Design review of a minibinder against a Nocardia cupin

The target is a cupin domain-containing protein from Nocardia, or possibly one domain of it.

Target sequence: MSDIRRIVTGHDRSGRAIFVADGKAQSQLTRGVETTNLWLHRGAPDNSGEYADPVTAAVPLEPPVGGTVLRIVDFPPTDDGSSPDMHRTASLDYAYVIEGEIYAVLDDDSTVMHTGDVLIQRGTNHGWVNRSDRPCRVLFVLLDAEPVSPAT

The 90-residue starting binder: REFDIELEEGEYEWKDEEEGIYVEYDPEDNQLIVEYLKDEQRSVVNADAPIYEILDYDGEPLLRLEIDRDDDGSFSLDLELDLDGPYPPN

Predicted starting complex, target first:
Amino acid sequence: MSDIRRIVTGHDRSGRAIFVADGKAQSQLTRGVETTNLWLHRGAPDNSGEYADPVTAAVPLEPPVGGTVLRIVDFPPTDDGSSPDMHRTASLDYAYVIEGEIYAVLDDDSTVMHTGDVLIQRGTNHGWVNRSDRPCRVLFVLLDAEPVSPAT
Amino acid sequence: REFDIELEEGEYEWKDEEEGIYVEYDPEDNQLIVEYLKDEQRSVVNADAPIYEILDYDGEPLLRLEIDRDDDGSFSLDLELDLDGPYPPN
Repeated sequence: MSDIRRIVTGHDRSGRAIFVADGKAQSQLTRGVETTNLWLHRGAPDNSGEYADPVTAAVPLEPPVGGTVLRIVDFPPTDDGSSPDMHRTASLDYAYVIEGEIYAVLDDDSTVMHTGDVLIQRGTNHGWVNRSDRPCRVLFVLLDAEPVSPAT
Repeated sequence: REFDIELEEGEYEWKDEEEGIYVEYDPEDNQLIVEYLKDEQRSVVNADAPIYEILDYDGEPLLRLEIDRDDDGSFSLDLELDLDGPYPPN
């Protein structure tokens, strides 16, 4: 998959719009899954602050309280027939397939997603399986949400 | 697991073949590339960042890389790995 360029805007001391960062994003490859964390924030964003890169220390998998995390994930091809790691987070997730195909797997059902498809994950138990022969690149935005209470 | 890594002035690579660790400095992008080959781990990080740290699903460090870049351009790196943690959901 191609490198990801991250561009961030901000303000100078006079309040005029400027570019405060423009470069190759940091990435982490773990067991074939490549994650590029692009941004995160806690609570309501404060766009008036000095620029500080939030995706360096203690980068979480779940969004911060009241906030969001933005990342791109490259899923490698997976051996057919294996079960994905099923999980849930207390978040509302937007997933957009930038390139390739991947199965979105729920408890009793699954569906394949292709380039350009969008999935809205409403705190559901799920997993991802790339049954193709190529990597699949997915853009994720996770928004912190109330935990699901399905048994009530 | 913890590993201490030193890139001397003018060195762009370091390796420990027994542990399967490889480190490269890319001056064009100003990035460190750190690989742990035994578990297909690779981190591509800004060389001037003092730290790069990814948490697992339980909020514990999966990987922590401390970066100390000296005035002469040498690097002292401290790499910690906990590869048994749950990672990555999305």

The site comprises the target's strand and loop residues from Lys24 to Arg31, its loop from Val55 to Glu62, and a patch including its Arg71, His87, Trp128 and Phe140. Below, target residues are identified as such, and all others belong to the binder. Every structure and effect described is computed by prediction rather than measured. The starting design is the first running best.

1. Arg42Tyr/Leu55Tyr replaces an arginine that pairs backbones with target Leu29 and a leucine lying against target Ala58, Val59 and Pro60. Due to these swaps, the predicted interaction is severely undermined. The variant cannot be placed reliably on the target, so no contacts explain the loss.

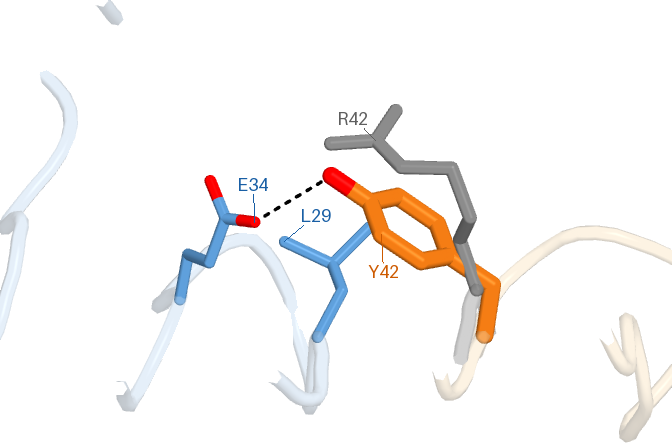
Arg42Tyr is shown with the old side chain in gray, the new one in orange, and target Leu29 and Glu34 in blue. These views use one predicted model apiece and draw its polar contacts as dashes; only those that persist from model to model count as bonds in the text.

2. Glu40Asp/Gln41Phe changes a glutamate whose backbone bonds to target Arg31 and a glutamine that hydrogen-bonds to target Gln28 and Thr30. In the prediction, the binder greatly underperforms the running best. Asp40 keeps the backbone bond and adds one to target Gly32, while Phe41 merely rests on target Thr30. The ring cannot replace the amide's hydrogen bonds, which may contribute.

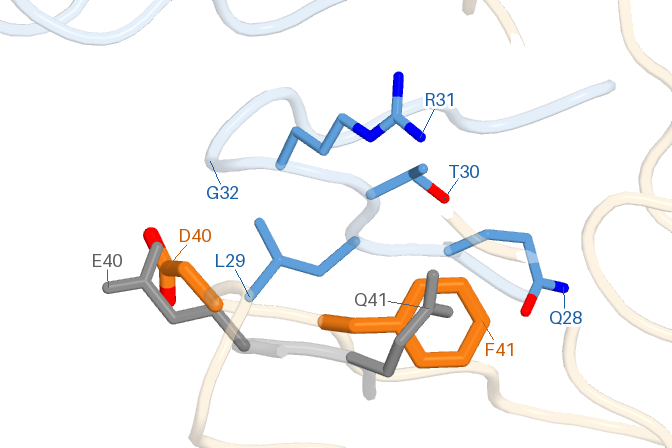
Glu40Asp/Gln41Phe appears beside the target stretch from Gln28 to Gly32.

3. Val44Thr/Leu55Tyr alters a valine that pairs backbones with target Ser27 and the leucine that both touches and pairs with target Val59. As long as both swaps are included, the binder is expected to underperform the running best. Thr44 keeps its bond, but Tyr55 retains only contact with target Ala58. The larger ring probably fits this loop poorly.

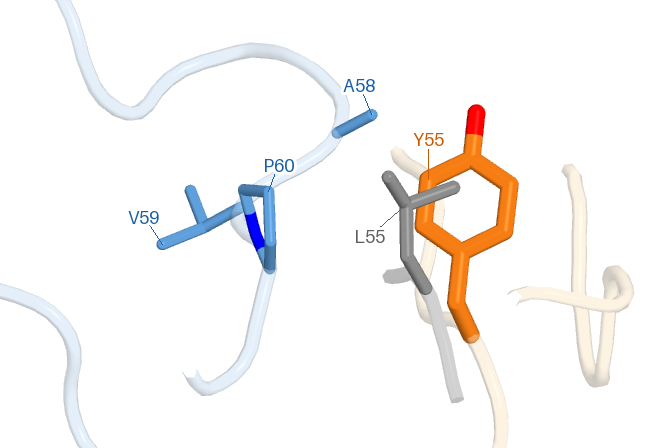
Leu55Tyr is drawn with target Ala58, Val59 and Pro60.

4. Glu40Phe/Tyr52Ile replaces the backbone partner of target Arg31 and a tyrosine that lies across target Gln26 and Gln28, hydrogen-bonding to target Ser27 and Gln28. With this pair, predicted binding goes down sharply. Phe40 only grazes the target, and Ile52 meets target Thr56 instead of the glutamines. Isoleucine likely lacks the reach and hydroxyl this polar surface suits.

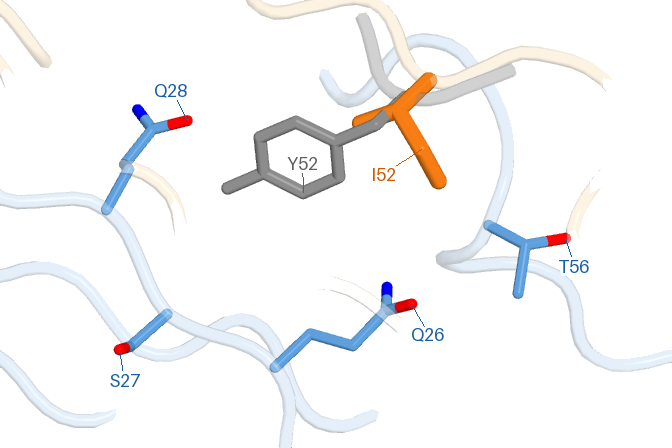
Tyr52Ile is shown among target Gln26, Ser27, Gln28 and Thr56.

5. Glu40Arg/Ser43Leu changes the same backbone partner of target Arg31 and a serine hydrogen-bonded to target Gln28. The modelled interaction gains strength over the running best, and both swaps are carried forward. Arg40 loses the backbone bond and only brushes target Leu29. Leu43 and Ile54 now lie against target Gln28, and Val45 meets target Gln26. Covering the glutamine may be worth more than the serine's hydrogen bond, although neither swap is tested alone.

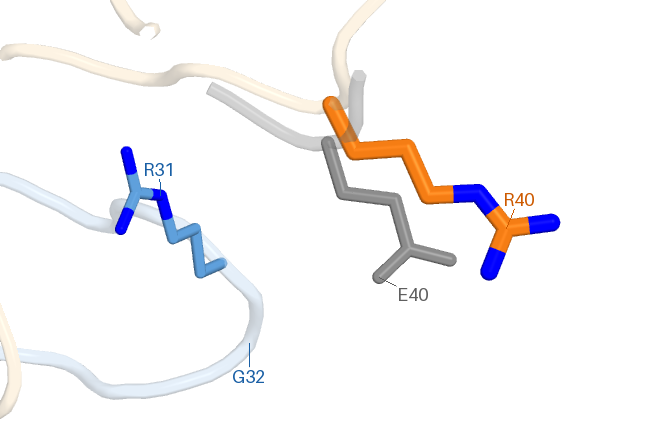
Glu40Arg appears with target Arg31 and Gly32.

6. Val45Thr/Tyr57Arg replaces a valine touching target Gln26 and a tyrosine against target Leu61, Glu62 and Thr89. Compared with the running best, the pair is predicted to reduce affinity greatly. No dependable arrangement of the complex emerges, so it is only a guess that these contacts suffer from more polar side chains.

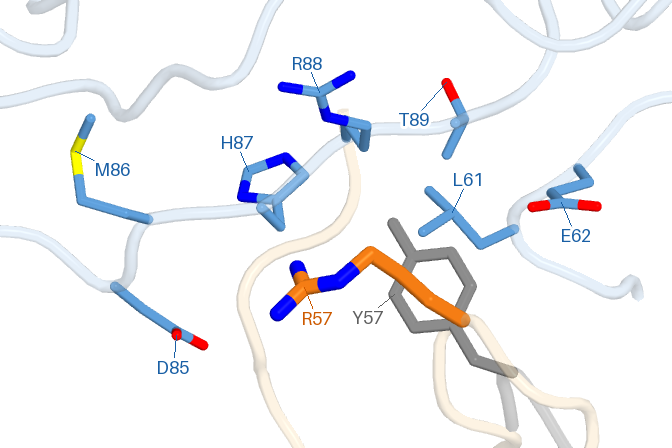
Tyr57Arg is drawn with target Leu61, Glu62 and Asp85 through Thr89.

7. Leu43Phe/Gly85Tyr enlarges the leucine on target Gln28 and a loop glycine whose backbone bonds to target Arg31. Due to these swaps, the computed interaction is badly undermined. Both new residues keep those contacts, but hydrogen bonds vanish between Gln41 and target Thr30 and between Tyr87 and target Gln28. The added bulk may displace neighbouring parts of the interface.

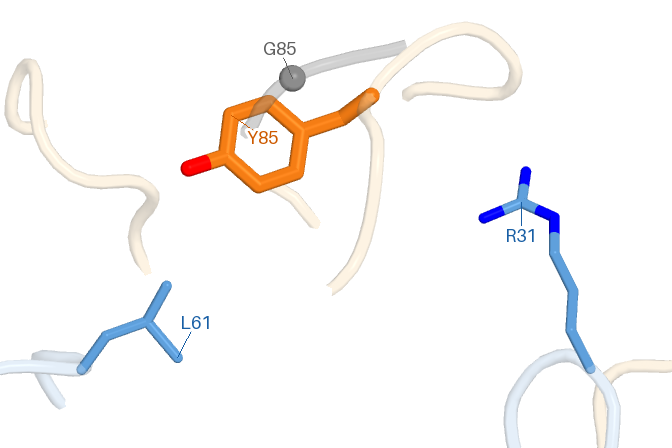
Gly85Tyr is shown with target Arg31 and Leu61.

8. Glu53Trp/Gly85Asp changes a glutamate that pairs backbones with target Thr56 and Val59 and hydrogen-bonds to the backbone of target Ala58, plus the glycine bonded to target Arg31. As modelled, the binder falls far short of the running best. Trp53 touches target Ala57 and Ala58 without those bonds, and Asp85 makes no lasting contact. Lost hydrogen bonding at either position could be responsible.

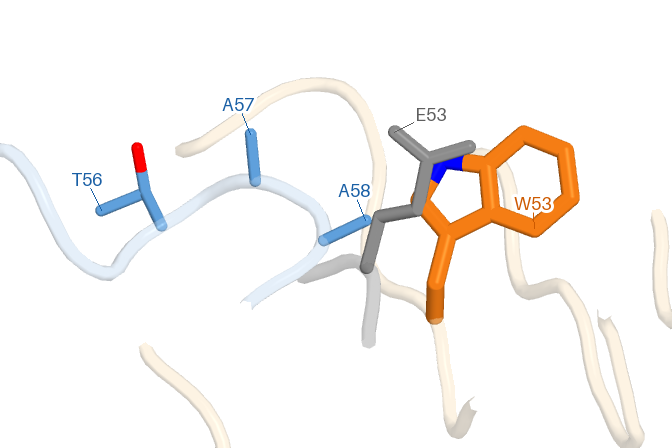
Glu53Trp appears beside target Thr56, Ala57 and Ala58.

9. Gln41Met/Glu53Phe replaces the glutamine bonded to target Thr30 and the glutamate bonded to the target loop around Ala58. As long as it carries this pair, the binder is predicted to underperform the running best. Met41 and Phe53 touch those respective residues but make no hydrogen bonds. Arg40 gains a backbone bond to target Arg31, apparently too little to offset the missing polar contacts.

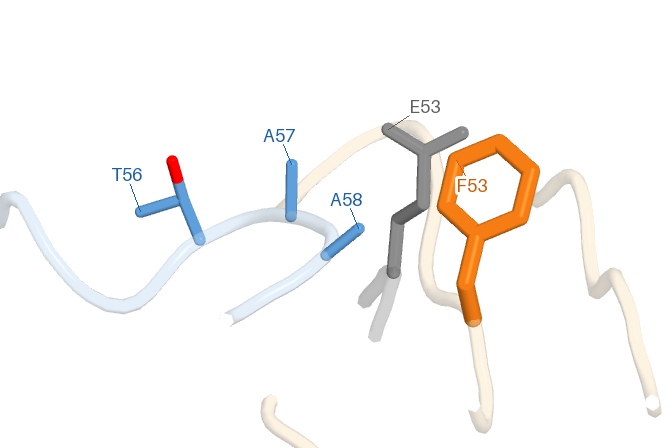
Glu53Phe is drawn with target Thr56, Ala57 and Ala58.

10. Arg40His/Tyr57Met changes an arginine that skims target Leu29 and the tyrosine against target Leu61, Glu62 and Thr89. With this pair, predicted binding goes up, and both swaps join the running best. His40 remains peripheral, while Met57 keeps only the contact with target Leu61. Pro88 now meets that leucine too, Pro89 reaches target Phe75, and Gln41 bonds to the backbone of target Leu29. A flexible, nonpolar methionine may let the binder's tail settle closer, though His40 could also contribute.

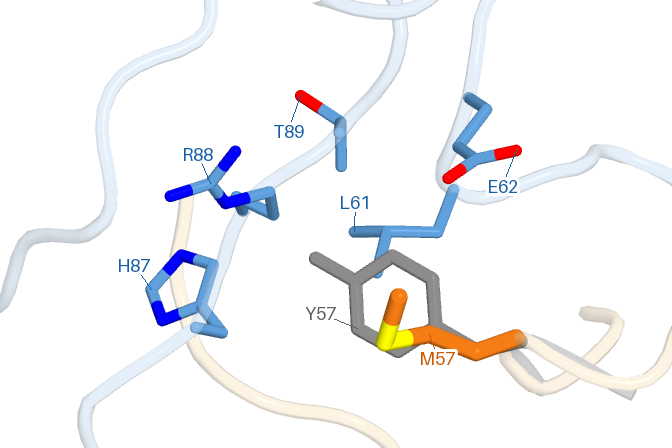
Tyr57Met is shown among target Leu61, Glu62, His87, Arg88 and Thr89.

11. Arg42His/Leu55Val replaces an arginine that pairs with target Leu29 and now forms a salt bridge with target Glu34, plus the leucine on target Ala58 and Val59. In the prediction, the binder underperforms the running best. Both backbone pairings survive, but His42 loses the salt bridge and Val55 no longer nestles against target Val59. Shorter reach, and histidine's usually neutral charge, are plausible causes.

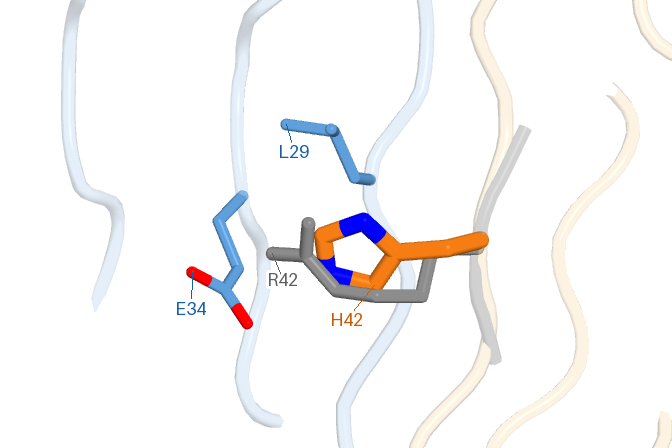
Arg42His appears with target Leu29 and Glu34.

12. Gln41His/Leu83Glu changes the glutamine bonded to target Leu29 and Thr30 and a loop leucine whose backbone bonds to target Arg31. The modelled interaction loses much strength against the running best. Glu83 keeps the backbone bond but forms no salt bridge with that arginine. His41 touches target Thr30 without either hydrogen bond, suggesting that polarity alone cannot reproduce glutamine's geometry.

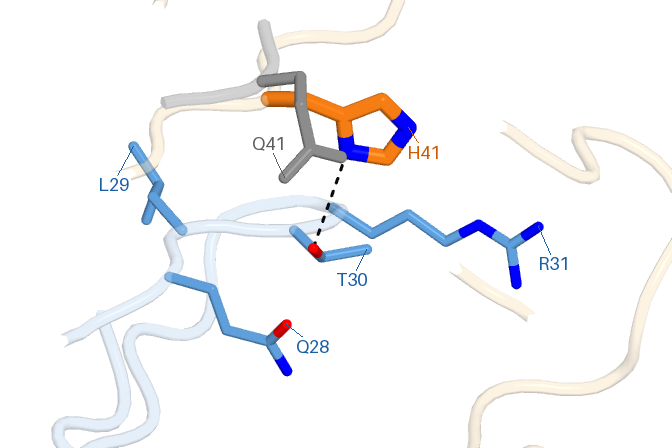
Gln41His is drawn beside the target stretch from Gln28 to Arg31.

13. Leu43His/Glu53Ala replaces the leucine covering target Gln28 and the glutamate bonded to target Thr56, Ala58 and Val59. Compared with the running best, these swaps are predicted to reduce affinity sharply. The binder's placement is too uncertain to read new contacts, though disturbing both of its main contacting strands could explain the result.

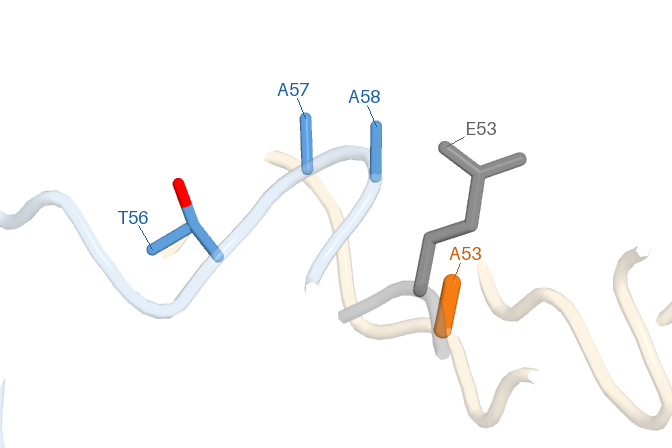
Glu53Ala is shown with target Thr56, Ala57 and Ala58, with the variant laid onto the earlier design's pose.

14. Val44Thr/Met57Lys alters the backbone partner of target Ser27 and the methionine on target Leu61. Due to this pair, the predicted interaction is heavily undermined. Thr44 again keeps its bond, whereas Lys57 leaves the leucine and only grazes target Glu62. As with arginine in variant 6, a positive charge may suit this nonpolar contact poorly, despite the nearby acid.

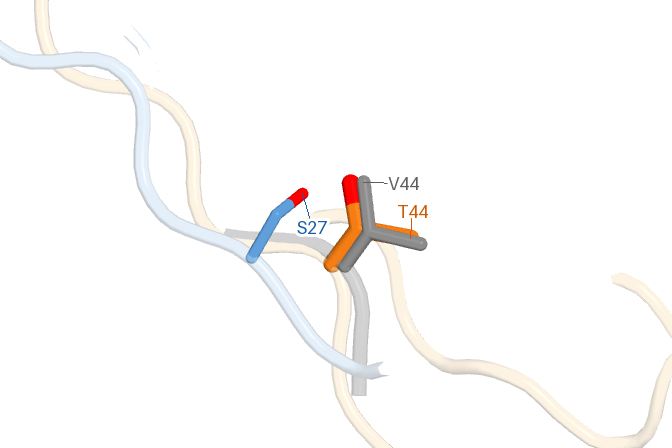
Val44Thr appears beside target Ser27.

15. Val44Ile/Tyr87Trp enlarges the valine paired with target Ser27 and a tyrosine that hydrogen-bonds to target Gln28 while touching target Leu61. As computed, the binder greatly underperforms the running best. Ile44 preserves the pairing. Trp87 lies against target Gln28, Thr30 and Arg31 but gives up both of tyrosine's interactions, perhaps because it is wider and has no hydroxyl.

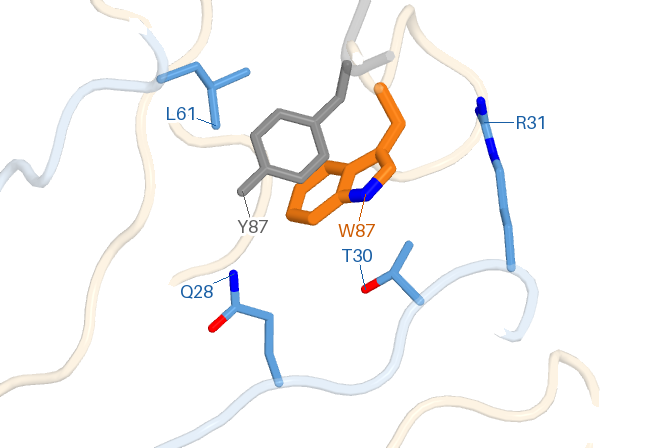
Tyr87Trp is drawn among target Gln28, Thr30, Arg31 and Leu61.

16. Leu43Ser/Gly85Val returns the leucine on target Gln28 to serine and replaces the glycine bonded to target Arg31. With these swaps, predicted binding goes down steeply. Ser43 regains its hydrogen bond, but the binder shifts, Val85 finds no stable contact, and Gln41 loses its hold on target Leu29 and Thr30. Both lost packing and a branched residue in the loop may contribute.

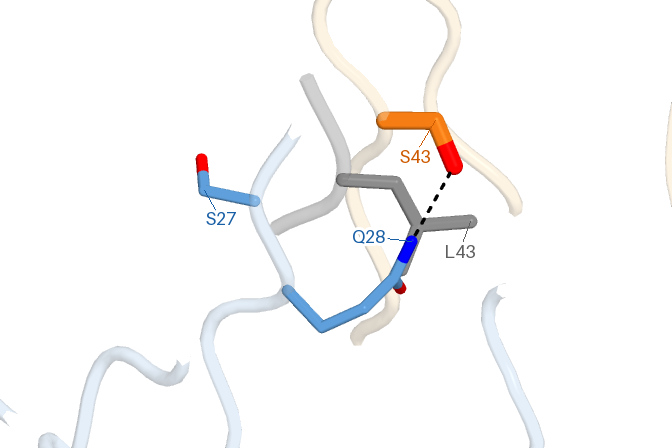
Leu43Ser is shown with target Ser27 and Gln28.

17. Leu55Met/Pro89Ala changes the leucine on target Ala58 and Val59 and a proline resting against target Val33 and Phe75. The computed interaction loses a great deal of strength against the running best. Met55 retains only contact with target Ala58, and Ala89 only a backbone bond to target His87. Leucine's branched shape and proline's rigid ring probably fit these nonpolar surfaces better.

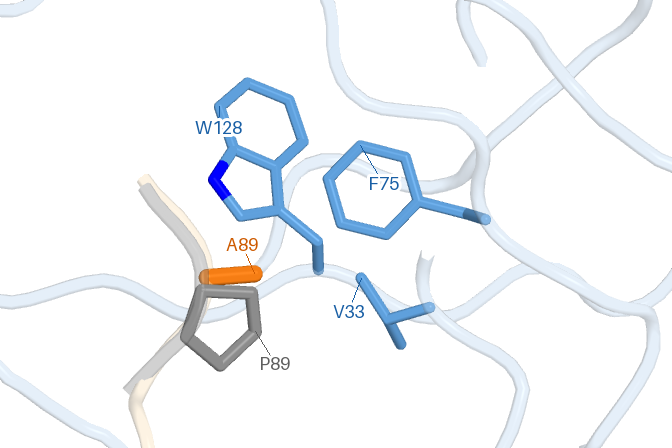
Pro89Ala appears with target Val33, Phe75 and Trp128.

18. Leu55Val/Leu62Phe replaces the leucine on target Ala58 and Val59 and another that scarcely reaches target Thr30 and Arg31. Compared with the running best, the pair is predicted to reduce affinity. Phe62 makes no persistent contact, Val55 again keeps its backbone bond without packing against target Val59, and Met57 moves off target Leu61. Together with variant 11, this suggests that valine is too short here.

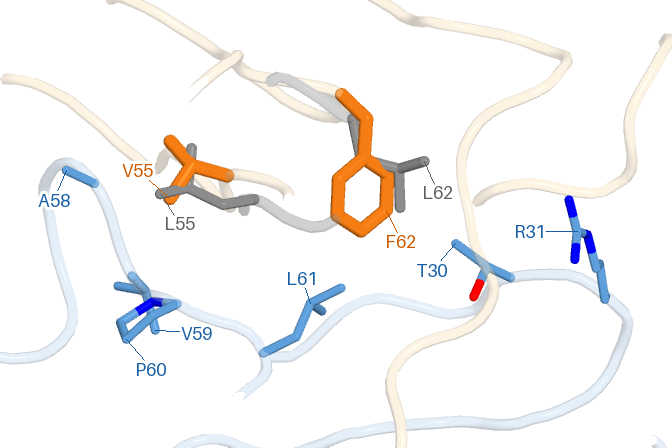
Leu55Val/Leu62Phe is drawn with target Thr30, Arg31 and Ala58 through Leu61.

The overall best is variant 10, which differs from the start by Glu40His/Ser43Leu/Tyr57Met. Its interface is modelled with confidence, and it is predicted to bind far better than the starting design.

Final sequence: REFDIELEEGEYEWKDEEEGIYVEYDPEDNQLIVEYLKDHQRLVVNADAPIYEILDMDGEPLLRLEIDRDDDGSFSLDLELDLDGPYPPN

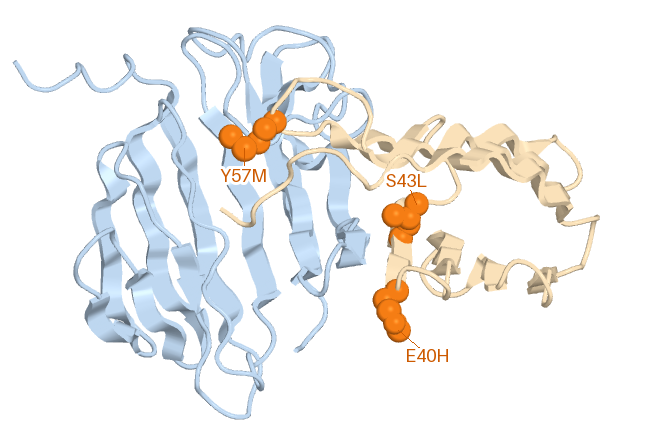
The whole final complex shows the target in pale blue and the binder in pale orange, with the side chains that differ from the start as orange spheres.

The predictions favor a binder that pairs one strand with target Ser27 and Leu29 and another with the target loop from Thr56 to Val59. Because every variant combines swaps, preferences at single positions are inferences. The first strand does best with a hydrogen-bonding amide at Gln41, a long positive side chain at Arg42 for target Glu34, and aliphatic Leu43 over target Gln28, followed by Val44 and Val45. The second favors the ring and hydroxyl of Tyr52, the hydrogen bonding of Glu53, and the shape of Leu55 against target Val59. Position 40 makes little contact, and its original backbone bond appears dispensable.

Beyond the strands, the predictions favor nonpolar Met57 beside target Leu61, small Gly85 near target Arg31, Tyr87 bonded to target Gln28, and Pro89 against target Val33 and Phe75. Asp29 forms a salt bridge with target Lys24, and Asn90 bonds to target Arg71, His87, His126 and Trp128, but neither is varied. The changes to avoid are a positive charge at binder position 57, a side chain at 85, rings at 43 or 55, and any swap that trades the hydrogen bonds of Gln41 or Glu53 for bulk.